Nanobody swaps against ribosomal protein uL23

The site on uL23, a large ribosomal subunit protein from Yersinia pestis bv. Antiqua, posed a problem of mixed chemistry. Leucines and phenylalanines lay among charged side chains and exposed backbone, so a binder had to cover greasy surface while leaving the neighbouring polar groups with a partner or with access to water.

Target sequence: MIREERLLKVLRSPHVSEKASAAMEKNNTIVLKVAKDATKAEIKAAVQKLFEVEVEDVNTLLVKGKSKRHGQRVGRRSDWKKAYVTLKEGQNLDFIGGAE

Starting nanobody (VHH): QVQLVESGGALVQPGGSLRLSCAASGFISSIIIMRWYRQAPGKEREWVAGIRIRSGRTSYEDSVKGRFTISRDDARNTVYLQMNSLKPEDTAVYYCAALAYLPGPDPGFALYWGQGTQVTVSS

Predicted starting complex, target first:
């Protein structure tokens, strides 16, 4: 059983983009930044428990921090994990863009 | 950071009505969803109803649809649960909860709970 304290730490923030907005509108899919060590099972449990929704599917992608090079210096941003969480029919969350 | 105070629980007869209130204070701008849960003796806490703060969209557990209505008073940062046609099976401690998004260097979500208010439906 995954502890509730862990579940609160799995989800980091909503990910906002044109692609994320389209996924919500067309496929009932929310896009989140999650802890890098989070598993699909943990992400599913966290979304279901915290948002009180039923989750149909979870897909994850590790987004590597890109080396940004222009001129003489190279910087690197932190890696992060993106989760695409598809909700069952009739379920919806409307916190996209709400952090503003 | 967010404090929730429930009120309105009482003893009522079957078929009666009751209105619960949940007043939110503190960092209320972080709240994205307000909810009611209930826990009957010897049972697990179960979700009853929710309201999404930005859209006002509501949702309900199947056994309360048509009988319970969740609503919000924007000016007072208070969420209500209007409970009609009450049944003995509705007897429980009712909890208000708030899901918040906490930005910053270590962002995340938090779930805040009230202390609960007792609803008893007895013939």
């Amino acid at each position: 059983m995954i502890r509730e304290e862990r579940l609160l730490k799995v989800l980091r923030s909503p990910h906002v983009s044109e692609k994320a907005s389209a996924a919500m509108e067309k496929n009932n899919t929310i896009v989140l930044k999650v802890a890098k060590d989070a598993t699909k099972a943990e992400i599913k449990a966290a979304v279901q428990k915290l948002f009180e929704v039923e989750v149909e599917d979870v897909n994850t992608l590790l987004v590597k921090g890109k080396s940004k090079r222009h001129g003489q210096r190279v910087g690197r941003r932190s890696d992060w994990k993106k989760a695409y969480v598809t909700l069952k029919e009739g379920q919806n969350l409307d916190f996209i863009g709400g952090a503003e | 950071q967010v404090q929730l105070v429930e009120s309105g629980g009482a003893l009522v007869q079957p078929g009666g009505s009751l209105r619960l209130s949940c007043a939110a204070s503190g960092f209320i701008s972080s709240i994205i969803i307000m909810r009611w849960y209930r826990q009957a003796p010897g049972k697990e806490r179960e979700w009853v109803a929710g309201i999404r703060i930005r859209s006002g969209r509501t949702s309900y557990e199947d056994s309360v649809k048509g009988r319970f209505t969740i609503s919000r008073d924007d000016a007072r940062n208070t969420v209500y649960l209007q409970m009609n046609s009450l049944k003995p099976e509705d007897t429980a401690v009712y909890y208000c909860a708030a899901l918040a998004y906490l930005p910053g260097p270590d962002p995340g979500f938090a779930l805040y709970w009230g202390q609960g208010t007792q609803v008893t439906v007895s013939s």

Every structure and binding effect described here was predicted by computation, and none was measured. Residues are numbered sequentially along each chain, without an antibody numbering scheme. All swaps were in the binder, and each candidate was made from and compared with the parent, meaning the best design up to that point.

1. The binder was altered by G108→I, and its predicted grip on the target loosened. In the parent, this CDR3 glycine made a backbone-to-backbone hydrogen bond with target R12. The candidate could not be placed reliably on the target, perhaps because a branched side chain obstructed that close approach.

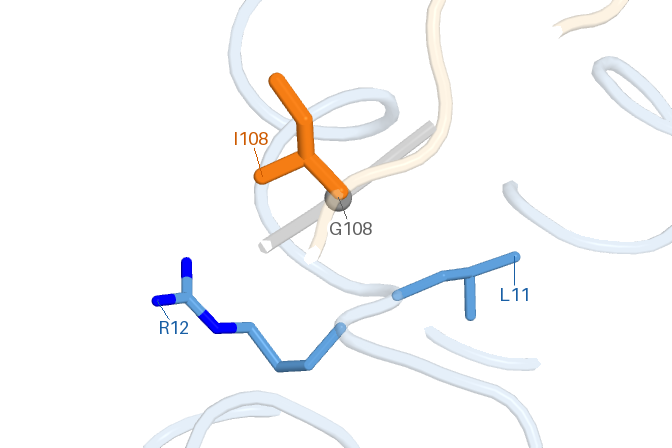
G108→I overlaid on the parent's pose near target L11 and R12, with the old residue in gray, the new side chain in orange and target residues in blue. In every panel, a dashed line is a polar contact in that particular model; the discussion ignores those that don't recur across predictions.

2. The computed effect of G108→L on affinity was detrimental. Leucine branches farther from the backbone than isoleucine, yet it too left the binding geometry uncertain. This suggested that the hydrogen bond to target R12 depended on glycine's small size or conformational freedom.

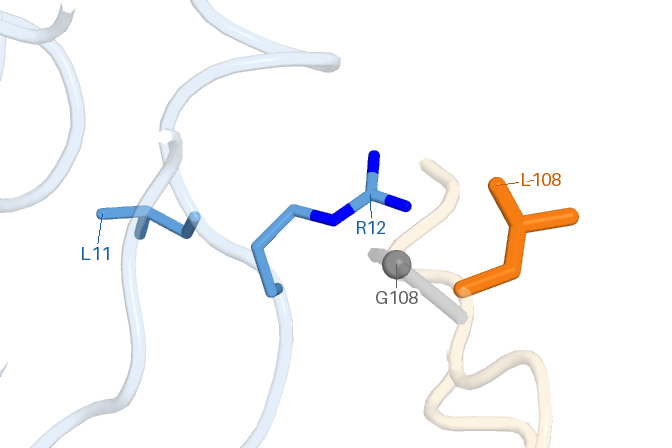
G108→L overlaid on the parent's pose, beside target L11 and R12.

3. Following S55→H/R57→Q/P107→I, the target was predicted to be bound worse than by the parent. S55 in CDR2 had hydrogen-bonded to target D94 through both backbone and side chain, whereas R57 had only grazed target N92 and D94, and P107 in CDR3 had grazed target R12. No dependable complex emerged. Loss of the serine hydroxyl was a plausible cause, but the swaps could not be separated.

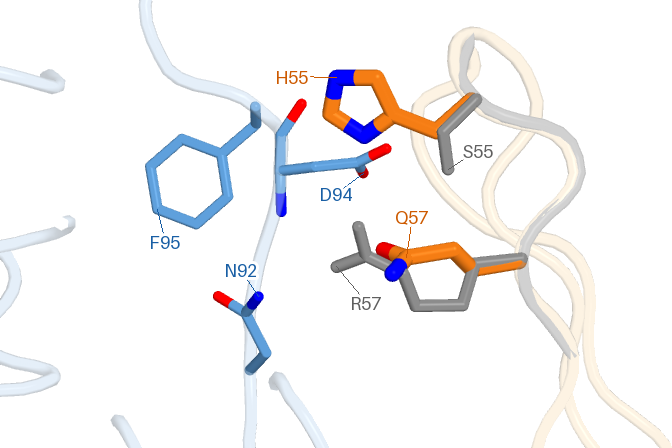
S55→H/R57→Q overlaid on the parent's pose, with target N92, D94 and F95.

4. The Y101→D candidate bound the target worse in the model. The CDR3 tyrosine had rested against target S13 and P14, and with aspartate the binder's placement became unclear. A short, charged side chain was probably a poor substitute for a ring against proline's nonpolar surface.

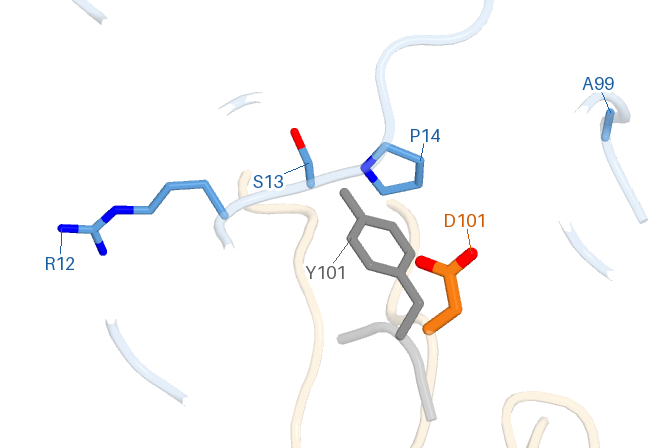
Y101→D with target R12, S13, P14 and A99.

5. The swap P107→Y loosened the binder's modelled grip. Proline had made only slight contact with target R12, and the tyrosine version gave no trustworthy arrangement to inspect. So little contact did not explain the loss, though proline's restricted backbone may have helped shape CDR3.

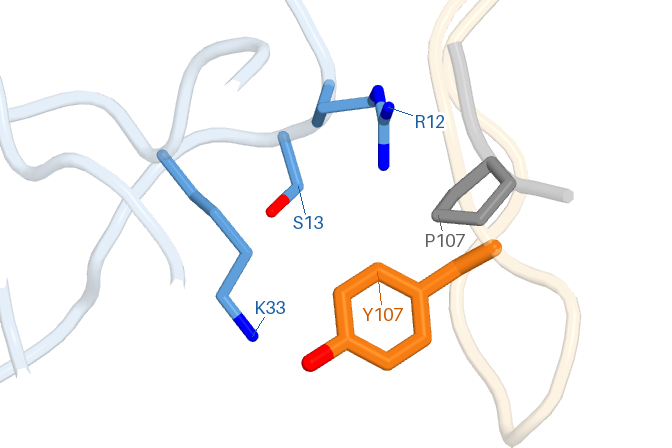
P107→Y with target R12, S13 and K33.

6. The predicted effect of Y101→R/P107→L/F109→N on affinity was strongly detrimental. F109 had sat among target L11, P14, F51 and F95, while Y101 had covered target S13 and P14 and P107 had brushed target R12. The candidate found no convincing fit. Replacing both rings with polar groups probably stripped CDR3 of hydrophobic packing, although no single swap could be blamed.

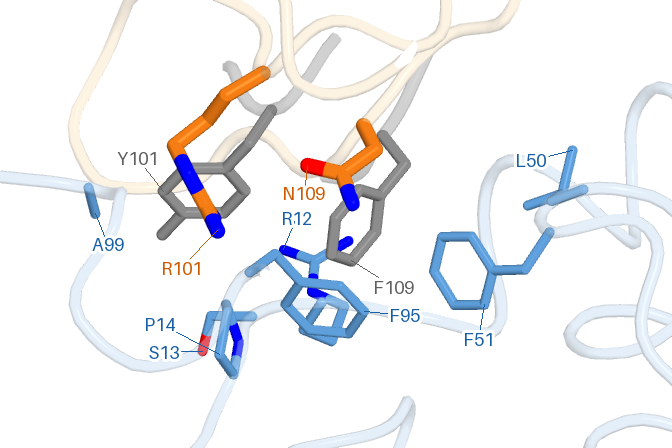
Y101→R/F109→N overlaid on the parent's pose, with target residues including S13, P14, F51 and F95.

7. Following R57→G, the target was expected to be bound about as well as by the parent. The arginine had lightly touched target N92 and D94, and glycine kept a faint contact with the latter. The long side chain apparently contributed little, and the parent was retained.

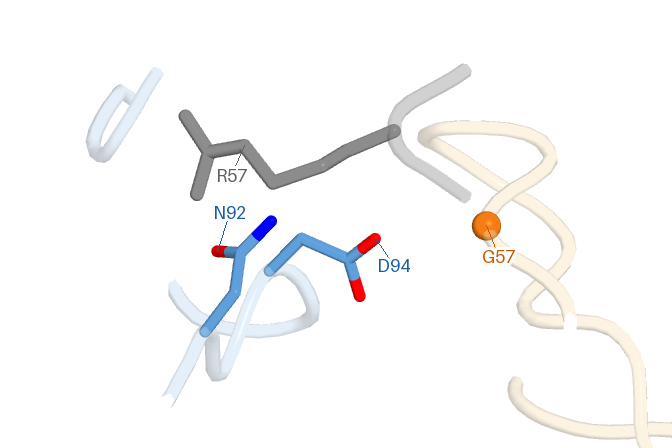
R57→G with target N92 and D94.

8. For R52→V/Y101→M/D106→E, the prediction was weaker binding. R52 in CDR2 had hydrogen-bonded to the backbone of target N92 and leaned on target D94. In CDR3, Y101 had covered target S13 and P14, and D106 had formed a salt bridge with target R12. Glutamate kept that charge at a longer reach, but without a reliable complex it was unclear which change did the damage.

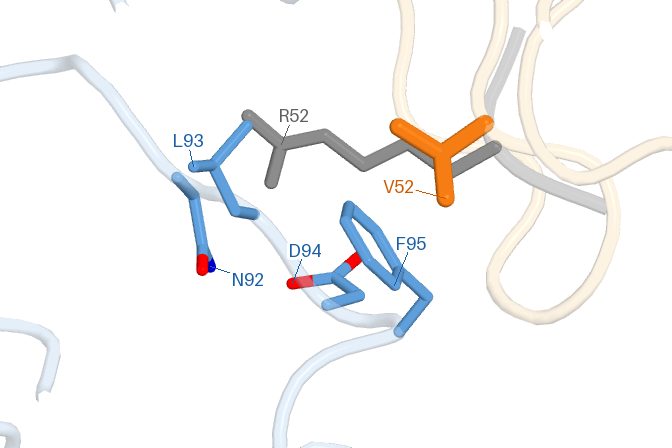
R52→V with target N92, L93, D94 and F95.

9. The binder was altered by F109→Y, and its predicted grip tightened greatly. The ring still lay against target L11 and F51, but exchanged target P14 and F95 for I96, whose backbone it now hydrogen-bonded. Elsewhere, binder R54 gained contact with target F95, binder Y101 with target G97, and binder L111 with target L8. The added hydroxyl probably gave a backbone group a partner at the edge of the hydrophobic patch, helping the target loop settle against the binder. This candidate became the parent.

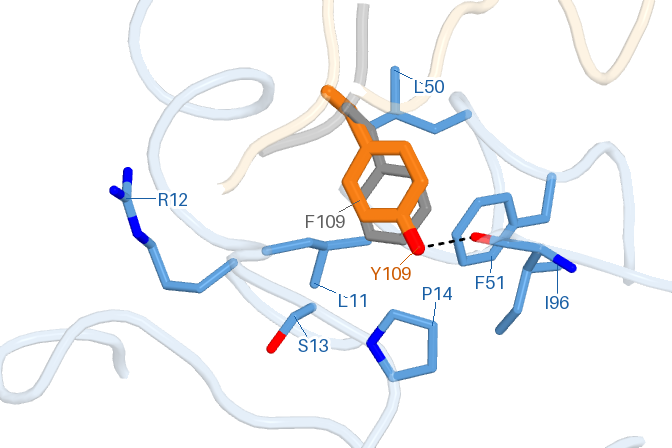
F109→Y with target residues including L11, P14, F51 and I96.

10. No appreciable effect on affinity was expected from R57→V. In the new parent, R57 lay against target N92 and formed a salt bridge with target D94. Valine merely brushed target N92, and binder R52 shifted its packing from target D94 to L93. The salt bridge seemed to be worth little, as is common when water competes for the charges, and the swap was not kept.

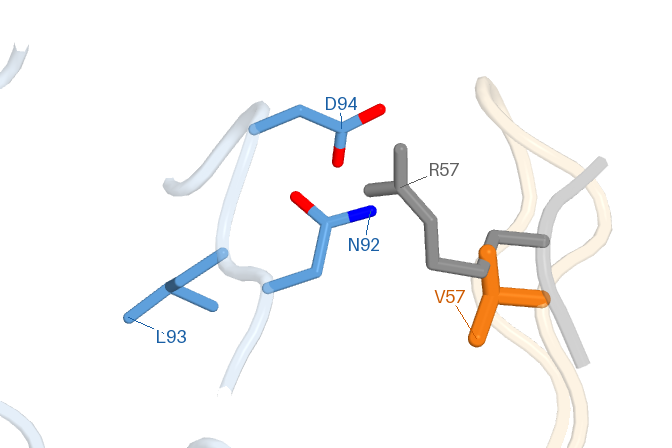
R57→V with target N92, L93 and D94.

11. Following L111→W, the target was predicted to be bound far worse than by the parent. This CDR3 leucine had met L8 on a target helix, and with tryptophan no credible docking was obtained. Both side chains are hydrophobic, so the indole's bulk was the likelier problem.

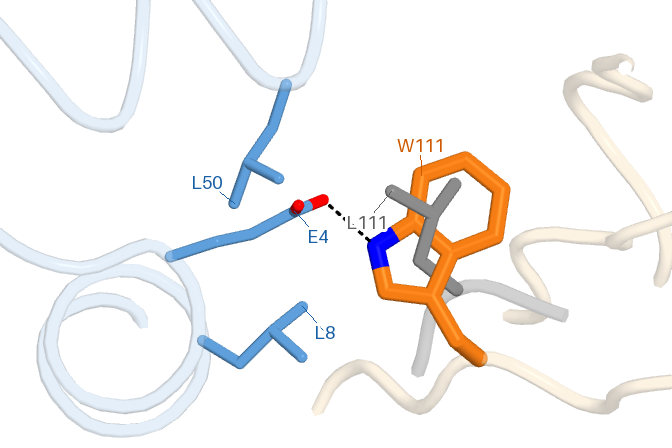
L111→W with target E4, L8 and L50.

12. The P107→I candidate bound the target much worse in the model. In this parent, P107 touched target S13 and its backbone hydrogen-bonded to target R12. Isoleucine barely reached that arginine, which also lost its salt bridge to binder D106 and its backbone bond to binder G108. Binder R52 came off target D94 as well. The spread of losses suggested that proline held its neighbours in a binding conformation.

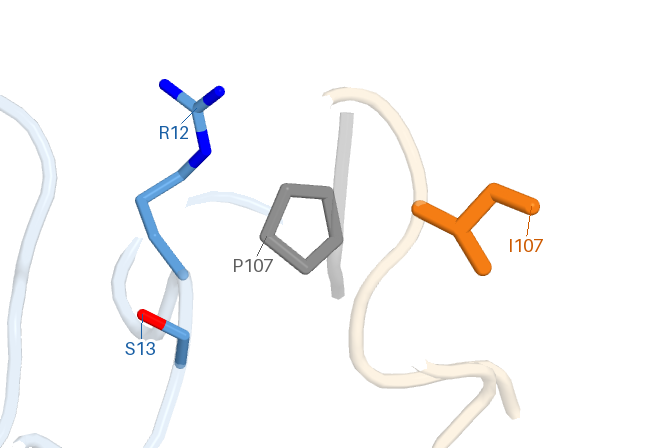
P107→I with target R12 and S13.

13. The swap I32→N sharply loosened the computed grip. The CDR1 isoleucine had nestled against target F95 and I96. Asparagine still touched target I96 and added a hydrogen bond to its backbone, but both this position and binder R54 lost target F95. The new bond apparently could not repay the lost nonpolar contact and the cost of taking an amide out of water.

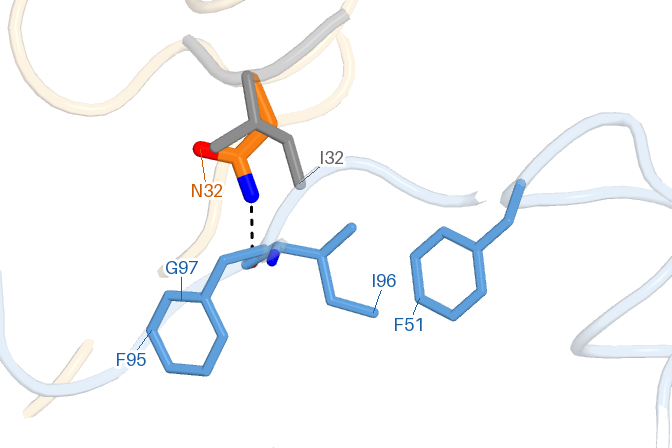
I32→N with target F51, F95, I96 and G97.

14. The modelled effect of R35→I/G50→S/Y109→L on affinity was severely detrimental. R35 in CDR1 had bonded to the backbone of target L50 and paired with the charge of target E52, which binder G50 only skimmed. The candidate docked differently, with I35 on target L8, S50 hydrogen-bonded to target E4, and L109 against target L11, L32 and F51. The bond to target I96 was gone. Losing polar anchors from both CDR1 and CDR3 may have let the binder slide, but their shares were not resolved.

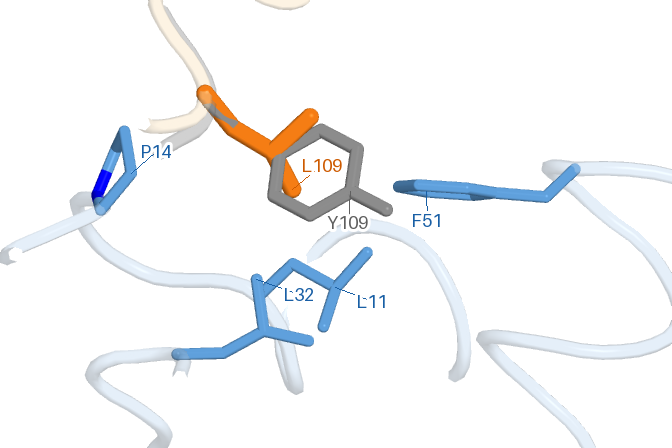
Y109→L with the parent overlaid on the candidate's pose, showing target L11, P14, L32 and F51.

15. Following R52→W/Y101→F/L111→V, the target was predicted to be bound better than by the parent. R52 had been hydrogen-bonding to the backbone of target F51 and touching target D94. Tryptophan gave up the bond and spread across target F51, D94 and I96. F101 kept the tyrosine's contacts with target S13, P14, G97 and G98, and V111 stayed on target L8. Broader hydrophobic coverage by W52 was a plausible explanation, though no swap was tested alone. All three were carried forward in the new parent.

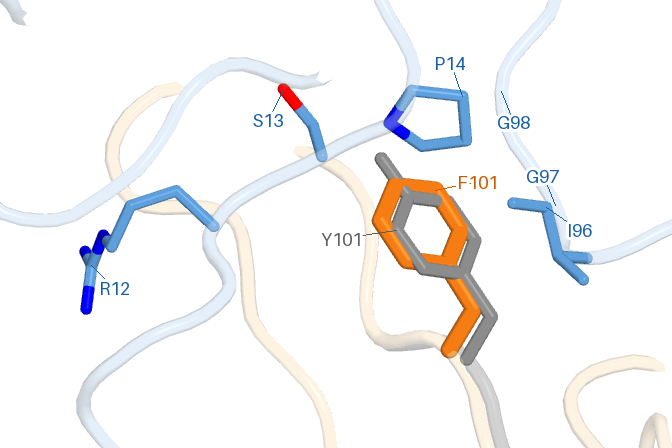
Y101→F with target residues including S13, P14, G97 and G98.

16. For R54→K/F101→Y/Y109→F, the prediction was far weaker binding. R54 in CDR2 had lain against target F95, F101 had covered target S13, P14, G97 and G98, and Y109 had bonded to the backbone of target I96. The candidate's position on the target was unresolved. Given candidate 9, removal of the Y109 hydroxyl was the leading suspect, but the other swaps may have contributed.

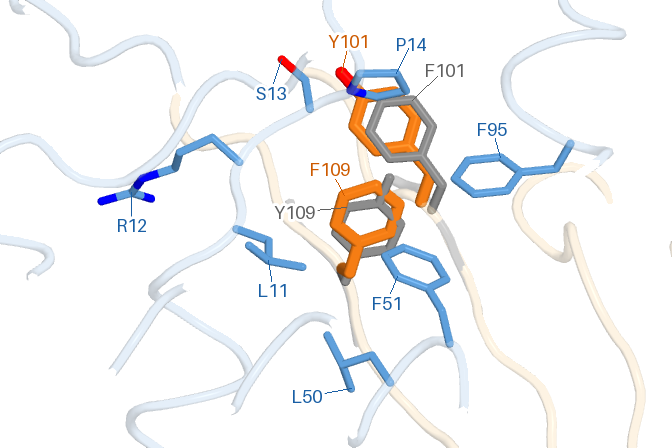
F101→Y/Y109→F with target residues including L11, S13, P14 and F51.

17. The binder was altered by F101→W, and its predicted grip stayed about as it was. Tryptophan covered the same target residues, S13, P14, G97 and G98, and added a hydrogen bond to the backbone of target R12. Aromatic packing seemed to supply most of what this position offered, and the parent kept phenylalanine.

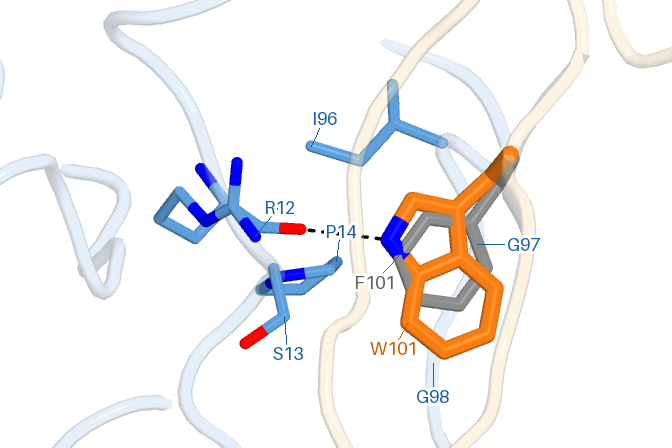
F101→W with target residues including R12, S13, P14, G97 and G98.

18. The computed effect of G108→N on affinity was strongly detrimental. The parent's glycine still shared a backbone hydrogen bond with target R12, whereas the candidate had no well-defined binding mode. A polar replacement had now fared poorly alongside the nonpolar ones, which again pointed to limited space or backbone geometry.

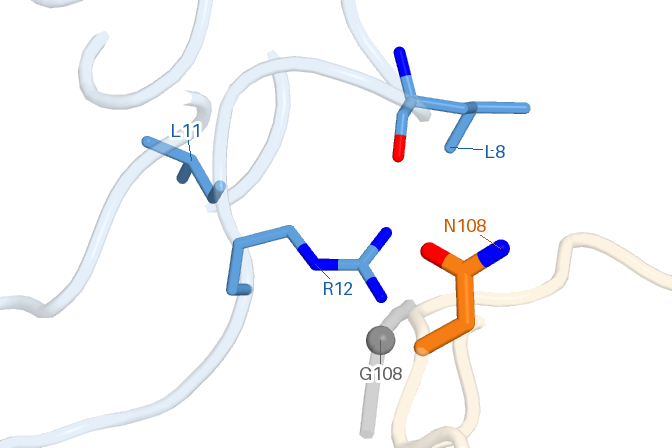
G108→N overlaid on the parent's pose, with target L8, L11 and R12.

19. Following S59→R, the target was expected to be bound about as well as by the parent. A hydrogen bond from this CDR2 serine to target E52 became a salt bridge. The added attraction may have been offset by the cost of desolvating and ordering a long side chain. The swap was not carried forward.

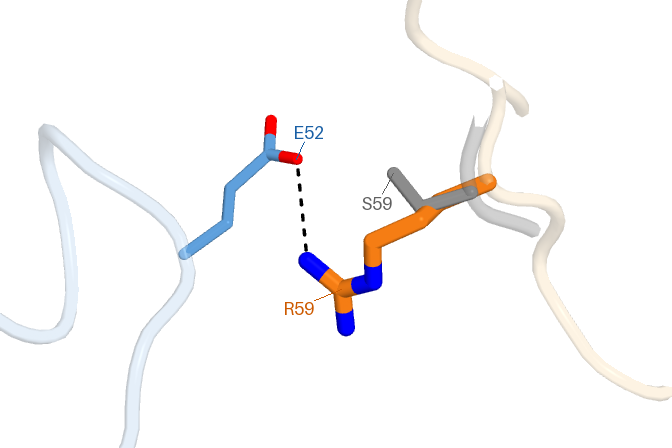
S59→R with target E52.

The best design overall was candidate 15, which carried R52→W/Y101→F/F109→Y/L111→V. It was predicted to bind far better than the starting nanobody, and its interface was modelled with confidence.

Final sequence: QVQLVESGGALVQPGGSLRLSCAASGFISSIIIMRWYRQAPGKEREWVAGIWIRSGRTSYEDSVKGRFTISRDDARNTVYLQMNSLKPEDTAVYYCAALAFLPGPDPGYAVYWGQGTQVTVSS

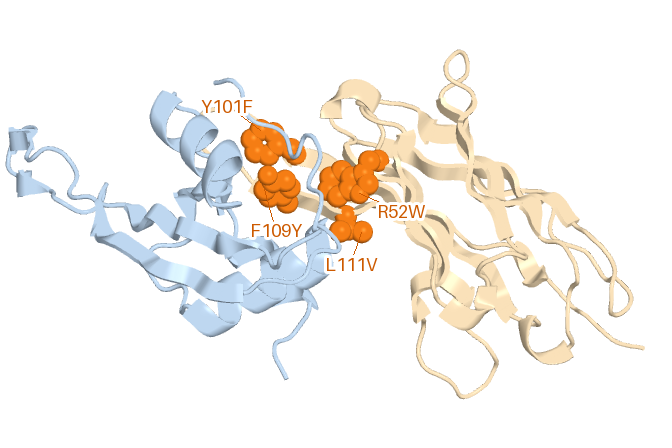
The final complex, with the target in pale blue, the binder in pale orange and the side chains that differ from the start as orange spheres.

The predictions favored a binder that covered the target's hydrophobic residues while pairing with the backbone beside them. The clearest case was tyrosine at binder position 109, with its ring against target L11 and F51 and a hydrogen bond to target I96. Around it they favored a nonpolar side chain at binder position 32 for target F95 and I96, and an aromatic ring at 101 for target S13 and P14, where phenylalanine and tryptophan served about equally. A modest aliphatic residue at binder position 111 suited target L8. Tryptophan at binder position 52 extended the coverage, though it was supported only as part of a combined change.

On the polar side, the predictions favored keeping binder D106, P107 and G108 together against target R12, where they appeared to supply charge, loop shape and close backbone approach. Binder R35 facing target E52 and binder S55 facing target D94 also remained, although neither was tested alone. Binder positions 57 and 59 were tolerant, and losing or adding a salt bridge there made little predicted difference. The changes to avoid were a side chain at 108, replacement of the proline at 107, great bulk at 111, and short polar residues at 32 or 101, even where one offered a new hydrogen bond.